Design review: a nanobody against a plant NADP-dependent oxidoreductase

The target is an NADP-dependent oxidoreductase domain-containing protein from a flowering plant (Mesangiospermae), and the sequence may cover only one domain. The site combines a helix and neighbouring loop with a stretch nearer the C-terminus. The binder is a 112-residue nanobody, numbered sequentially rather than by an antibody scheme.

Target: MAMMMELNNGLKMPIMGLGVWRMEGKSIRDLILNAIKIGYRHFDCAADYKNEAEVGEALAEAFQTGLVKREDLFVTTKLWNSDHGHVVEACKDSLKKLQLEYLDLYLVHFPIATKHTGVGATASALDQDGVLEIDTTISLETTWHAMEDLVSMGLVRSIGISNYDIFLTRDCLAYSKVKPAVNQVETHPYFQRDSLVKFCQKHGICVTAHTPLGGAAANTEWFGSVSCLDDPVLKVR

Starting design: EVQLVESGGGLVQAGGSLRLSCVASGIDVGKTLLAWYRQPPGNERDWVATIIGDFTLYADSVKGRFTVSRDNAKNTLYLQMNSLEPEDTATYYCWDGLNMIWGQGTLVTVSS

Backbone model:
């Protein structure tokens, strides 16, 4: 179907995916169903987008109507900052909302543990001065080992990181038993991160980036493509 | 292979209307994700509107004034721009989100 990228664990990921960052309600259903109809097979979600349930309803409809089979989709979601100490529960909550038995890829959304606010309530707790409440008792290593447990439990096929710089990525490689398959970066000019991209590629980590196709950070609704940076086919002009 | 060619730009007075066209070859406009972007002079390229199947979505700055549509028989994407403002002055680009191909752009100038 779509062109595929082999991840460092031997599993395949469609090179082109669709991210649904700020999509709501009926827009989600129509976007997902139309995307499947034209050939998208990779969907990039996150707990913090607060729309996993709506995505799940669209996916369930696509399966029920025979547009696509679960095994033909690659579904990504992400662990929110406030759940770094509650990885298994957060992953199960995402699976329930998405109406899936497993994720193809689960990412640590940001390398920063914040105060826990209850699974499913992906808030950013602020103190009285408006400063983010960091949880200094939970290391990235602790979070990553819980991510690795998800693979052993069969809840996720692959695990990865997002918004990690080169130093954090190197440390992850040092403490990981399961290497991160992906490092997802923001839609910033990627060349300013040339050292990070080269480092990831050298160590078998696929770097993915976003390209807006609908909206921007300032808009109410925001979606776009997610693509692997190390595939020159995706950069044809 | 895949090509997108925009046309229909020009000079228009504030409050006026223009319709931009994006003629596609090498793809079927009904079976891809297409978008309009614009680049104001001296600024970065901004998203304007997207169409995928029957789904459309617009940037907040153009909602209610711009309409994206397509004509499958002519393999053409359209952008109908109404109630134009000087801030709409830009080079407008068509984008194919599946093949990641840009058109060459068409200039729209909105005068006071």
């Amino acid at each position: 179907m779509a062109m595929m990228m082999e991840l460092n664990n031997g599993l395949k990921m469609p090179i082109m995916g669709l991210g649904v960052w700020r999509m709501e309600g009926k827009s989600i259903r129509d976007l997902i169903l139309n995307a499947i109809k034209i050939g998208y097979r990779h969907f990039d979600c996150a707990a913090d987008y607060k729309n996993e349930a709506e995505v799940g309803e669209a996916l369930a409809e696509a399966f029920q109507t025979g547009l696509v089979k679960r095994e033909d989709l690659f579904v990504t979601t992400k662990l929110w900052n406030s759940d770094h100490g509650h990885v298994v529960e957060a992953c199960k909550d995402s699976l329930k909302k998405l109406q899936l038995e497993y994720l193809d890829l689960y990412l640590v959304h940001f390398p920063i543990a914040t105060k826990h606010t209850g699974v499913g309530a992906t808030a950013s707790a602020l103190d009285q001065d408006g400063v983010l409440e960091i949880d200094t008792t939970i290391s990235l290593e602790t979070t990553w080992h819980a991510m690795e447990d998800l693979v052993s439990m069969g809840l996720v096929r692959s695990i990865g990181i997002s918004n990690y710089d080169i130093f954090l990525t190197r440390d992850c490689l040092a403490y990981s038993k399961v290497k991160p398959a992906v490092n997802q970066v923001e839609t910033h000019p990627y060349f300013q991160r040339d050292s990070l991209v080269k480092f990831c590629q050298k160590h078998g980590i696929c770097v993915t980036a976003h390209t807006p196709l609908g909206g921007a950070a300032a808009n109410t609704e925001w979606f776009g493509s997610v693509s692997c940076l190390d595939d020159p086919v995706l950069k044809v002009r | 292979e895949v090509q997108l060619v925009e046309s229909g730009g020009g000079l228009v007075q504030a409050g006026g209307s223009l319709r931009l066209s994006c003629v596609a070859s090498g793809i079927d406009v009904g079976k891809t994700l297409l978008a309009w972007y614009r680049q104001p002079p001296g600024n970065e390229r901004d998203w304007v509107a997207t169409i995928i199947g029957d789904f459309t979505l617009y940037a907040d700055s153009v909602k209610g004034r711009f309409t994206v549509s397509r004509d499958n028989a002519k393999n053409t994407l359209y952008l109908q721009m109404n109630s134009l403002e000087p801030e709409d002055t830009a080079t407008y680009y068509c984008w194919d989100g599946l093949n990641m191909i840009w058109g060459q752009g068409t200039l729209v100038t909105v005068s006071s």

At the start, the binder's CDR2 residues I52, D54 and F55 lie along the target helix from S27 to I38. Binder L33, W47 and T50 gather around target L213, while CDR3 reaches target M16 and Y40.

All structures, and all verdicts on whether an edit strengthens or weakens binding, come from computation rather than measurement. Edits always refer to binder residues, and each design is compared with the parent, the best design so far.

Design 1. With G30A, L33S and F55Y, predicted affinity rises. In CDR1, S33 keeps the leucine's contact with target L213 and adds a hydrogen bond to target Y40. Y55 stays against target D30 and L31, trading S27 for N34, while A30, like the glycine, only grazes target I38. The pose shifts, and the backbone of binder G97 gains a hydrogen bond to target S225. The new polar contacts plausibly help, though no edit is isolated. This design becomes the parent.

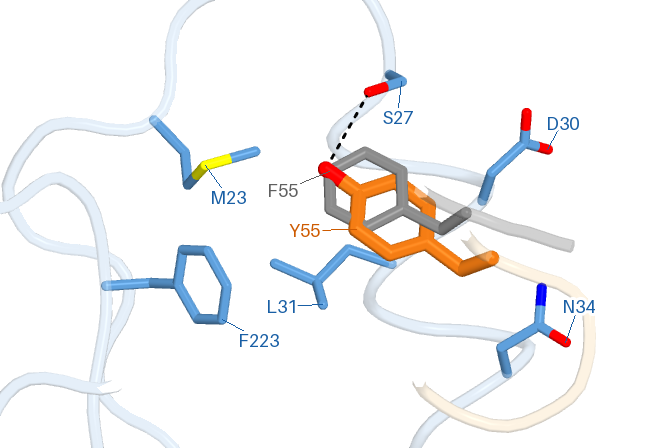
F55Y near target S27, D30, L31 and N34, with the old side chain gray, the new one orange and target residues blue. Here and below, any dashes link polar atoms that lie close in one sampled model; the text goes by what most predictions agree on, which may be fewer bonds.

Design 2. S33L and L98R give a design that scores below the parent. Leucine at 33 touches target Y40 and L213 but has no hydroxyl to bond with the tyrosine. In CDR3, R98 leaves target M16 and Y40 for M1, suggesting that a long, charged side chain fits the original spot poorly. The shifted pose gains some contacts but loses those with target W222 and the hydrogen bond to S225. Neither edit is kept.

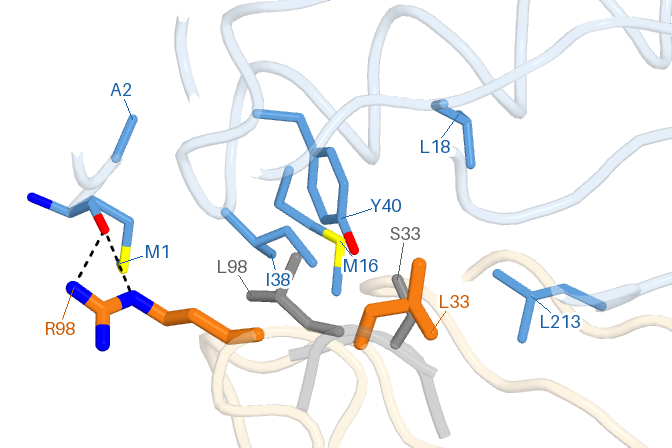
S33L and L98R with target M1, M16, Y40 and L213.

Design 3. T32L, G53L and G97F are strongly disfavored by the calculation. No reliable pose emerges, so any explanation rests on the parent. There, binder T32 and G53 skim the target helix near I38, and the G97 backbone bonds to target S225. All three replacements add bulk, and crowding at any of them could be responsible.

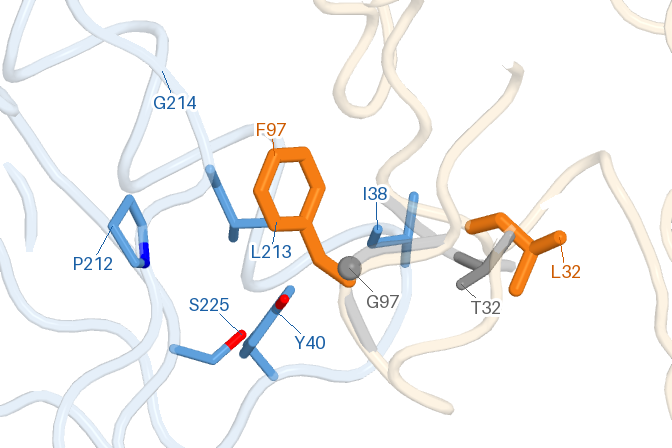
G97F and T32L laid onto the parent's pose, near target I38, Y40, L213 and S225.

Design 4. Under T32V, S33Y and Y55H, predicted affinity falls steeply, and the binder's placement is uncertain. Valine removes a hydroxyl at the edge of the interface, near target I38. Tyrosine at 33 puts a large ring where serine bonds to target Y40, and histidine offers target D30, L31 and N34 a smaller, more polar ring. Either of these last two could disturb the fit.

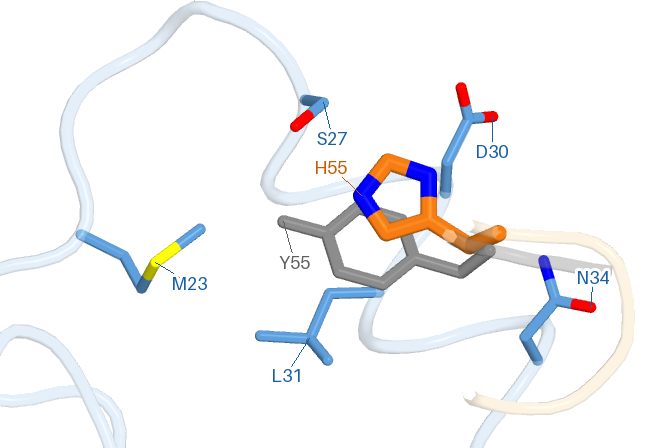
Y55H superposed on the parent's pose, beside target D30, L31 and N34.

Design 5. The combination of Y55H, G97A and L98V scores far below the parent, with no dependable pose. Histidine again replaces the ring lying along the target helix. Alanine restricts the backbone that bonds to target S225, and valine shortens the side chain touching target M16 and Y40. Y55H is shared with design 4, which makes it a suspect without proving it the cause.

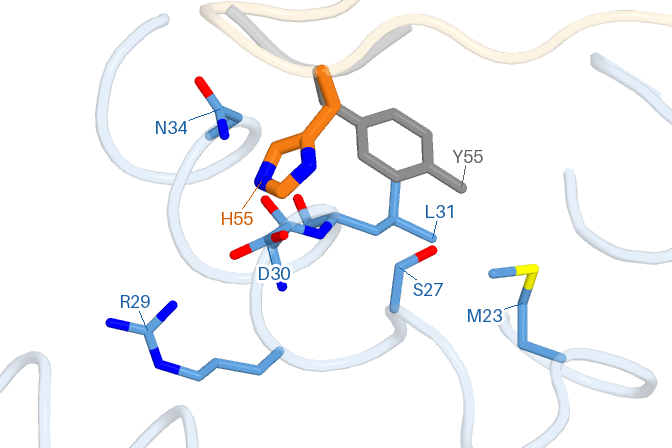
Y55H set onto the parent's pose, with target S27, R29, D30, L31 and N34.

Design 6. L57E with G97M is favored by the calculation. Where leucine lay against target W222 and F223, E57 hydrogen-bonds to the backbone of target A217 and A218, a natural role for a carboxylate near exposed amide groups. M97 gives up the glycine's bond to target S225 and rests against T220. As the pose shifts, binder M100 reaches target W222, while binder T50 loses its hold on target L213 and F223. The gains apparently outweigh the losses, and both edits pass into the new parent.

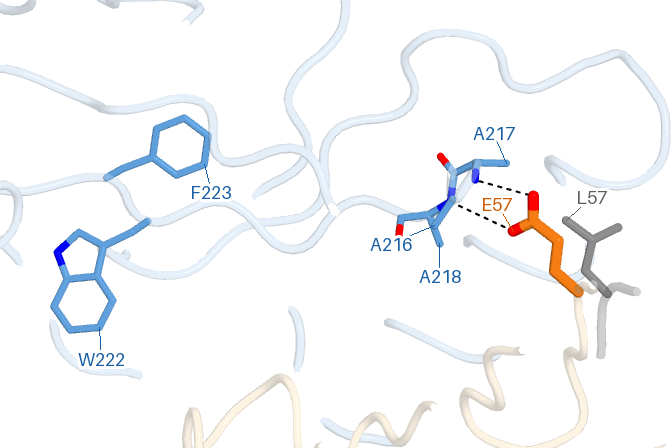
L57E among target A216, A217, A218, W222 and F223.

Design 7. S33D, Y55S and L98F send predicted affinity sharply down, and the complex cannot be modelled with confidence. Aspartate brings a charge to the serine's place against target Y40, and phenylalanine at 98 adds bulk beside the same residue. Serine at 55 removes the ring covering target M23, D30, L31 and N34. Both parts of the site may therefore suffer.

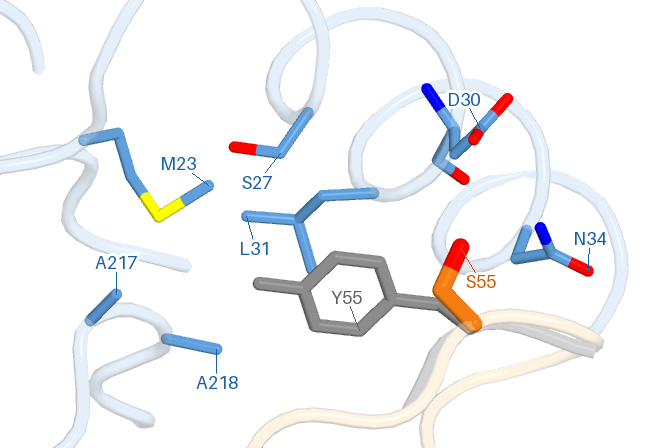
Y55S laid onto the parent's pose, near target M23, D30, L31 and N34.

Design 8. A design carrying S33F and D54L scores well below the parent, by a large margin, and its pose is unresolved. Phenylalanine cannot make the serine's hydrogen bond to target Y40 and needs much more room. Binder D54 bonds to target N34 through its backbone, which leucine could also do in principle, so any cost there may lie in the shape or solvation of the CDR2 turn.

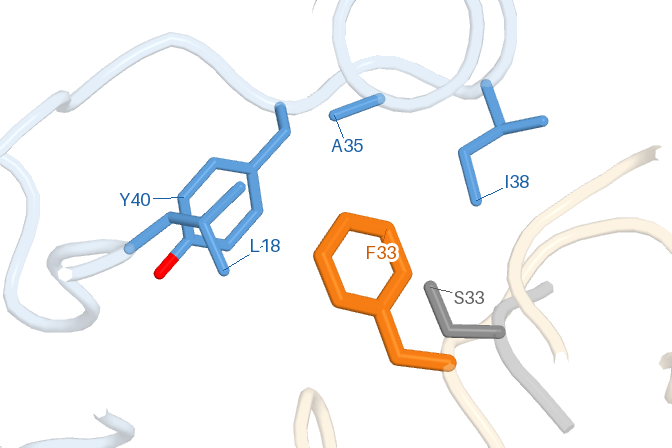
S33F with target L18, A35, I38 and Y40.

Design 9. With A30G, S33L and I52V, predicted affinity falls a long way, and no trustworthy pose remains. Glycine removes a methyl group that hardly reaches target I38. Leucine again takes away the hydroxyl that bonds to target Y40, and valine trims the side chain seated against target N34, A35 and I38. A lost hydrogen bond and looser helix packing are plausible causes.

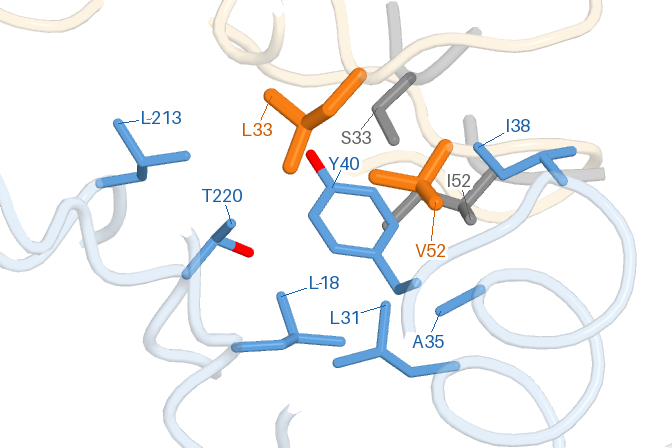
I52V and S33L near target L31, A35, I38, Y40 and L213.

Design 10. The calculation heavily disfavors D54P, Y55L and E57Q, leaving the binding mode unclear. All three lie in CDR2. Proline constrains the backbone that bonds to target N34, leucine replaces the flat ring on the helix, and glutamine neutralizes the group that bonds to target A217 and A218. Their effects cannot be separated.

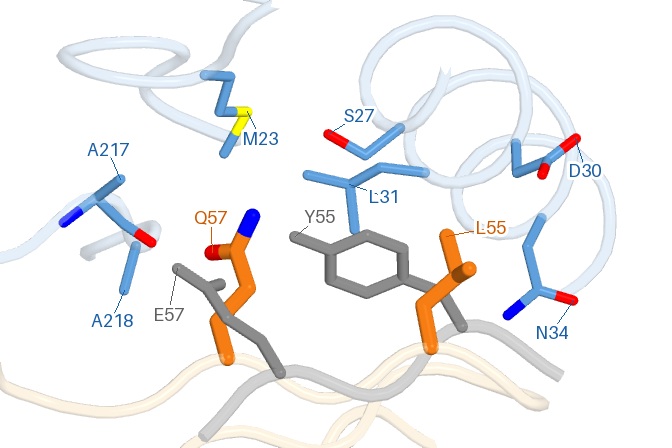
Y55L and E57Q with target D30, L31, N34, A217 and A218.

Design 11. After A30L, G53S and E57R, the design scores far below the parent and lacks a credible pose. Arginine is a hydrogen-bond donor, so it cannot stand in for glutamate as an acceptor at the backbone of target A217 and A218. The other edits enlarge residues that only brush the target helix, and losing glycine at 53 may also strain the CDR2 turn.

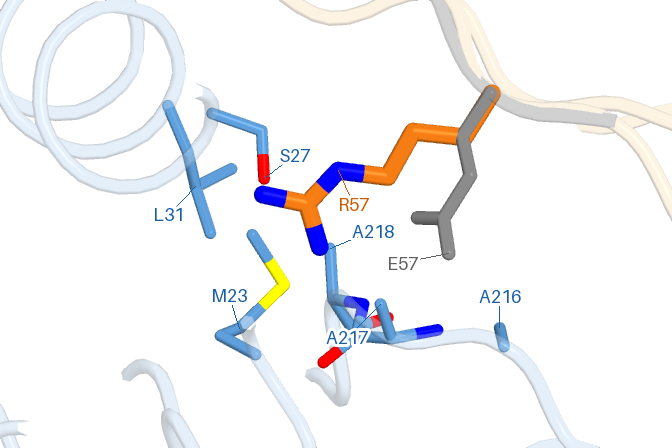
E57R superposed on the parent's pose, beside target A216, A217 and A218.

Design 12. K31M, T32S and L98A raise predicted affinity. Lysine at 31 scarcely meets target I38, whereas methionine settles against it, a suitable nonpolar pairing. S32 remains peripheral, and A98 touches target M16 where leucine touched Y40. The pose shifts, bringing binder W47, T50 and Y55 against target W222, L213 and F223, respectively. Binder E57 loses its bonds to target A217 and A218, so these appear dispensable. Broader hydrophobic contact may explain the gain, and all three edits are carried forward.

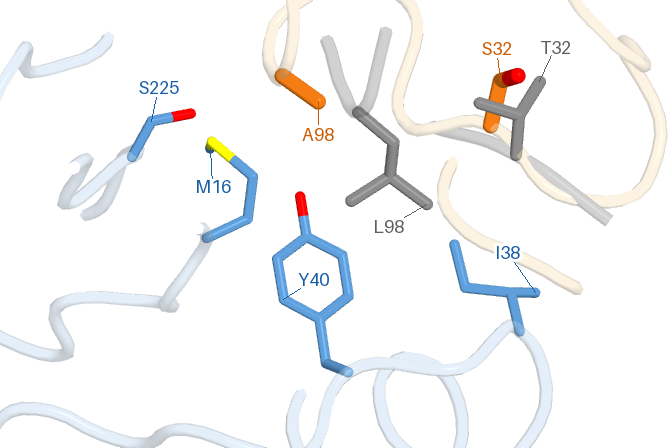
L98A and T32S near target M16, I38, Y40 and S225.

Design 13. With A35L, I52R and D54N, predicted affinity falls severely, and the binder has no well-defined position. In the parent, binder I52 nestles against target N34, A35, I38 and F223, a largely nonpolar patch that probably suits arginine poorly. Leucine at binder position 35 adds bulk near target L213. Asparagine at 54 is the mildest change and could retain the backbone bond to target N34.

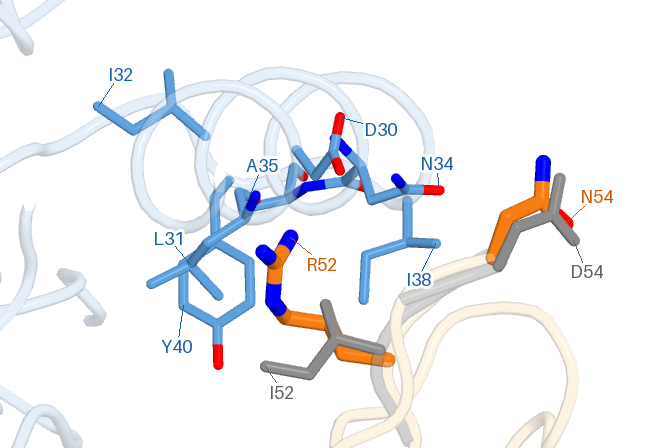
I52R and D54N laid onto the parent's pose, with target L31, N34, A35 and I38.

Design 14. S32L, D54A and M100K are disfavored by a wide margin, again without a convincing pose. Lysine places a charge where binder M100 rests on target T211, and nearby target R237 might repel it. Leucine enlarges a residue at the rim near target I38, while alanine strips the carboxylate from the CDR2 turn. The known contacts do not single out a cause.

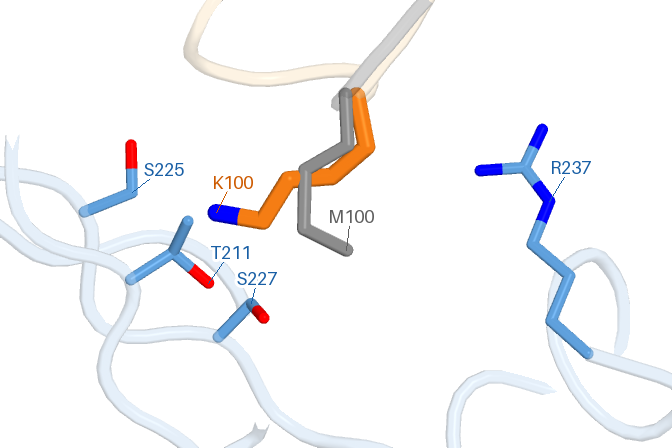
M100K set onto the parent's pose, near target T211, S225, S227 and R237.

Design 15. S33G with Y55F scores below the parent. G33 loses both the hydrogen bond and the packing with target Y40, retaining only a faint contact with target I38. F55 keeps the tyrosine's contacts with target D30, L31, N34 and F223 and adds M23, while binder T50 slips off target L213. Since the ring's contacts survive, the missing serine is the likelier cause. The parent stands.

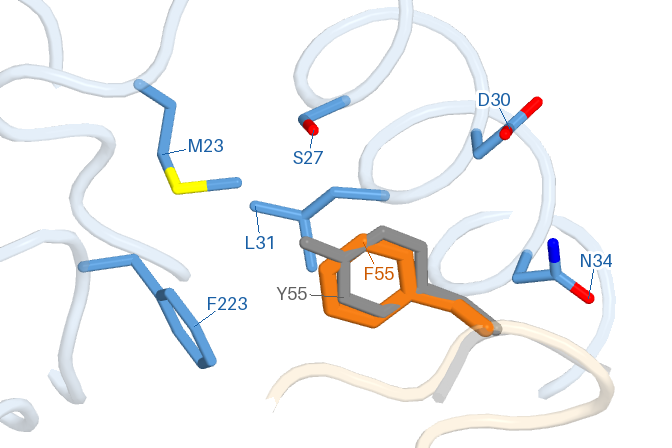
Y55F beside target M23, D30, L31, N34 and F223.

The best design overall is design 12, which carries G30A, K31M, T32S, L33S, F55Y, L57E, G97M and L98A. It scores far above the starting design, and its predicted interface is moderately confident.

Final design: EVQLVESGGGLVQAGGSLRLSCVASGIDVAMSSLAWYRQPPGNERDWVATIIGDYTEYADSVKGRFTVSRDNAKNTLYLQMNSLEPEDTATYYCWDMANMIWGQGTLVTVSS

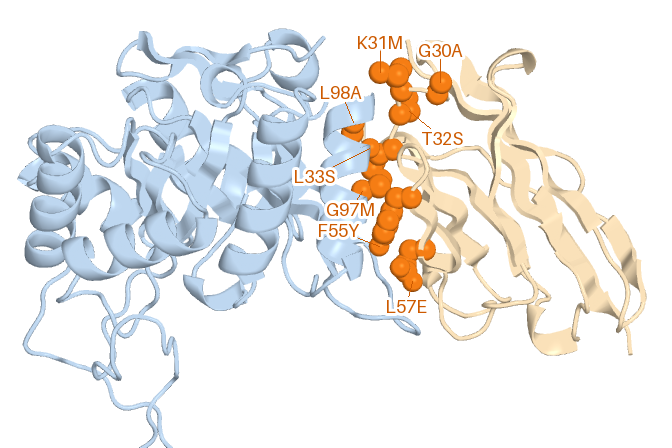
The final complex, with the target pale blue, the binder pale orange and side chains that differ from the start as orange spheres.

For this target, the predictions favor nonpolar coverage of the helix together with a small hydrogen-bonding side chain beside target Y40. On the binder, that means serine at 33, isoleucine at 52 against target A35 and I38, tyrosine at 55 across target D30, L31, N34 and F223, and methionine at 31 on target I38. The D54 backbone adds a bond to target N34.

Across the rest of the site, binder W47, T50, W95 and M100 cover target T211, L213, G214 and W222. Binder M97 lies against target L213 and G224 and bonds through its backbone to S225, while a small A98 meets target M16. Glutamate at 57 ends up against target W222, though its partners vary with the pose.

The calculation disfavors every design that replaces S33, D54 or Y55, enlarges position 32 or 53, or introduces a positive charge at 52, 57, 98 or 100. Because edits always come in combination, these are patterns to avoid rather than established effects of single residues.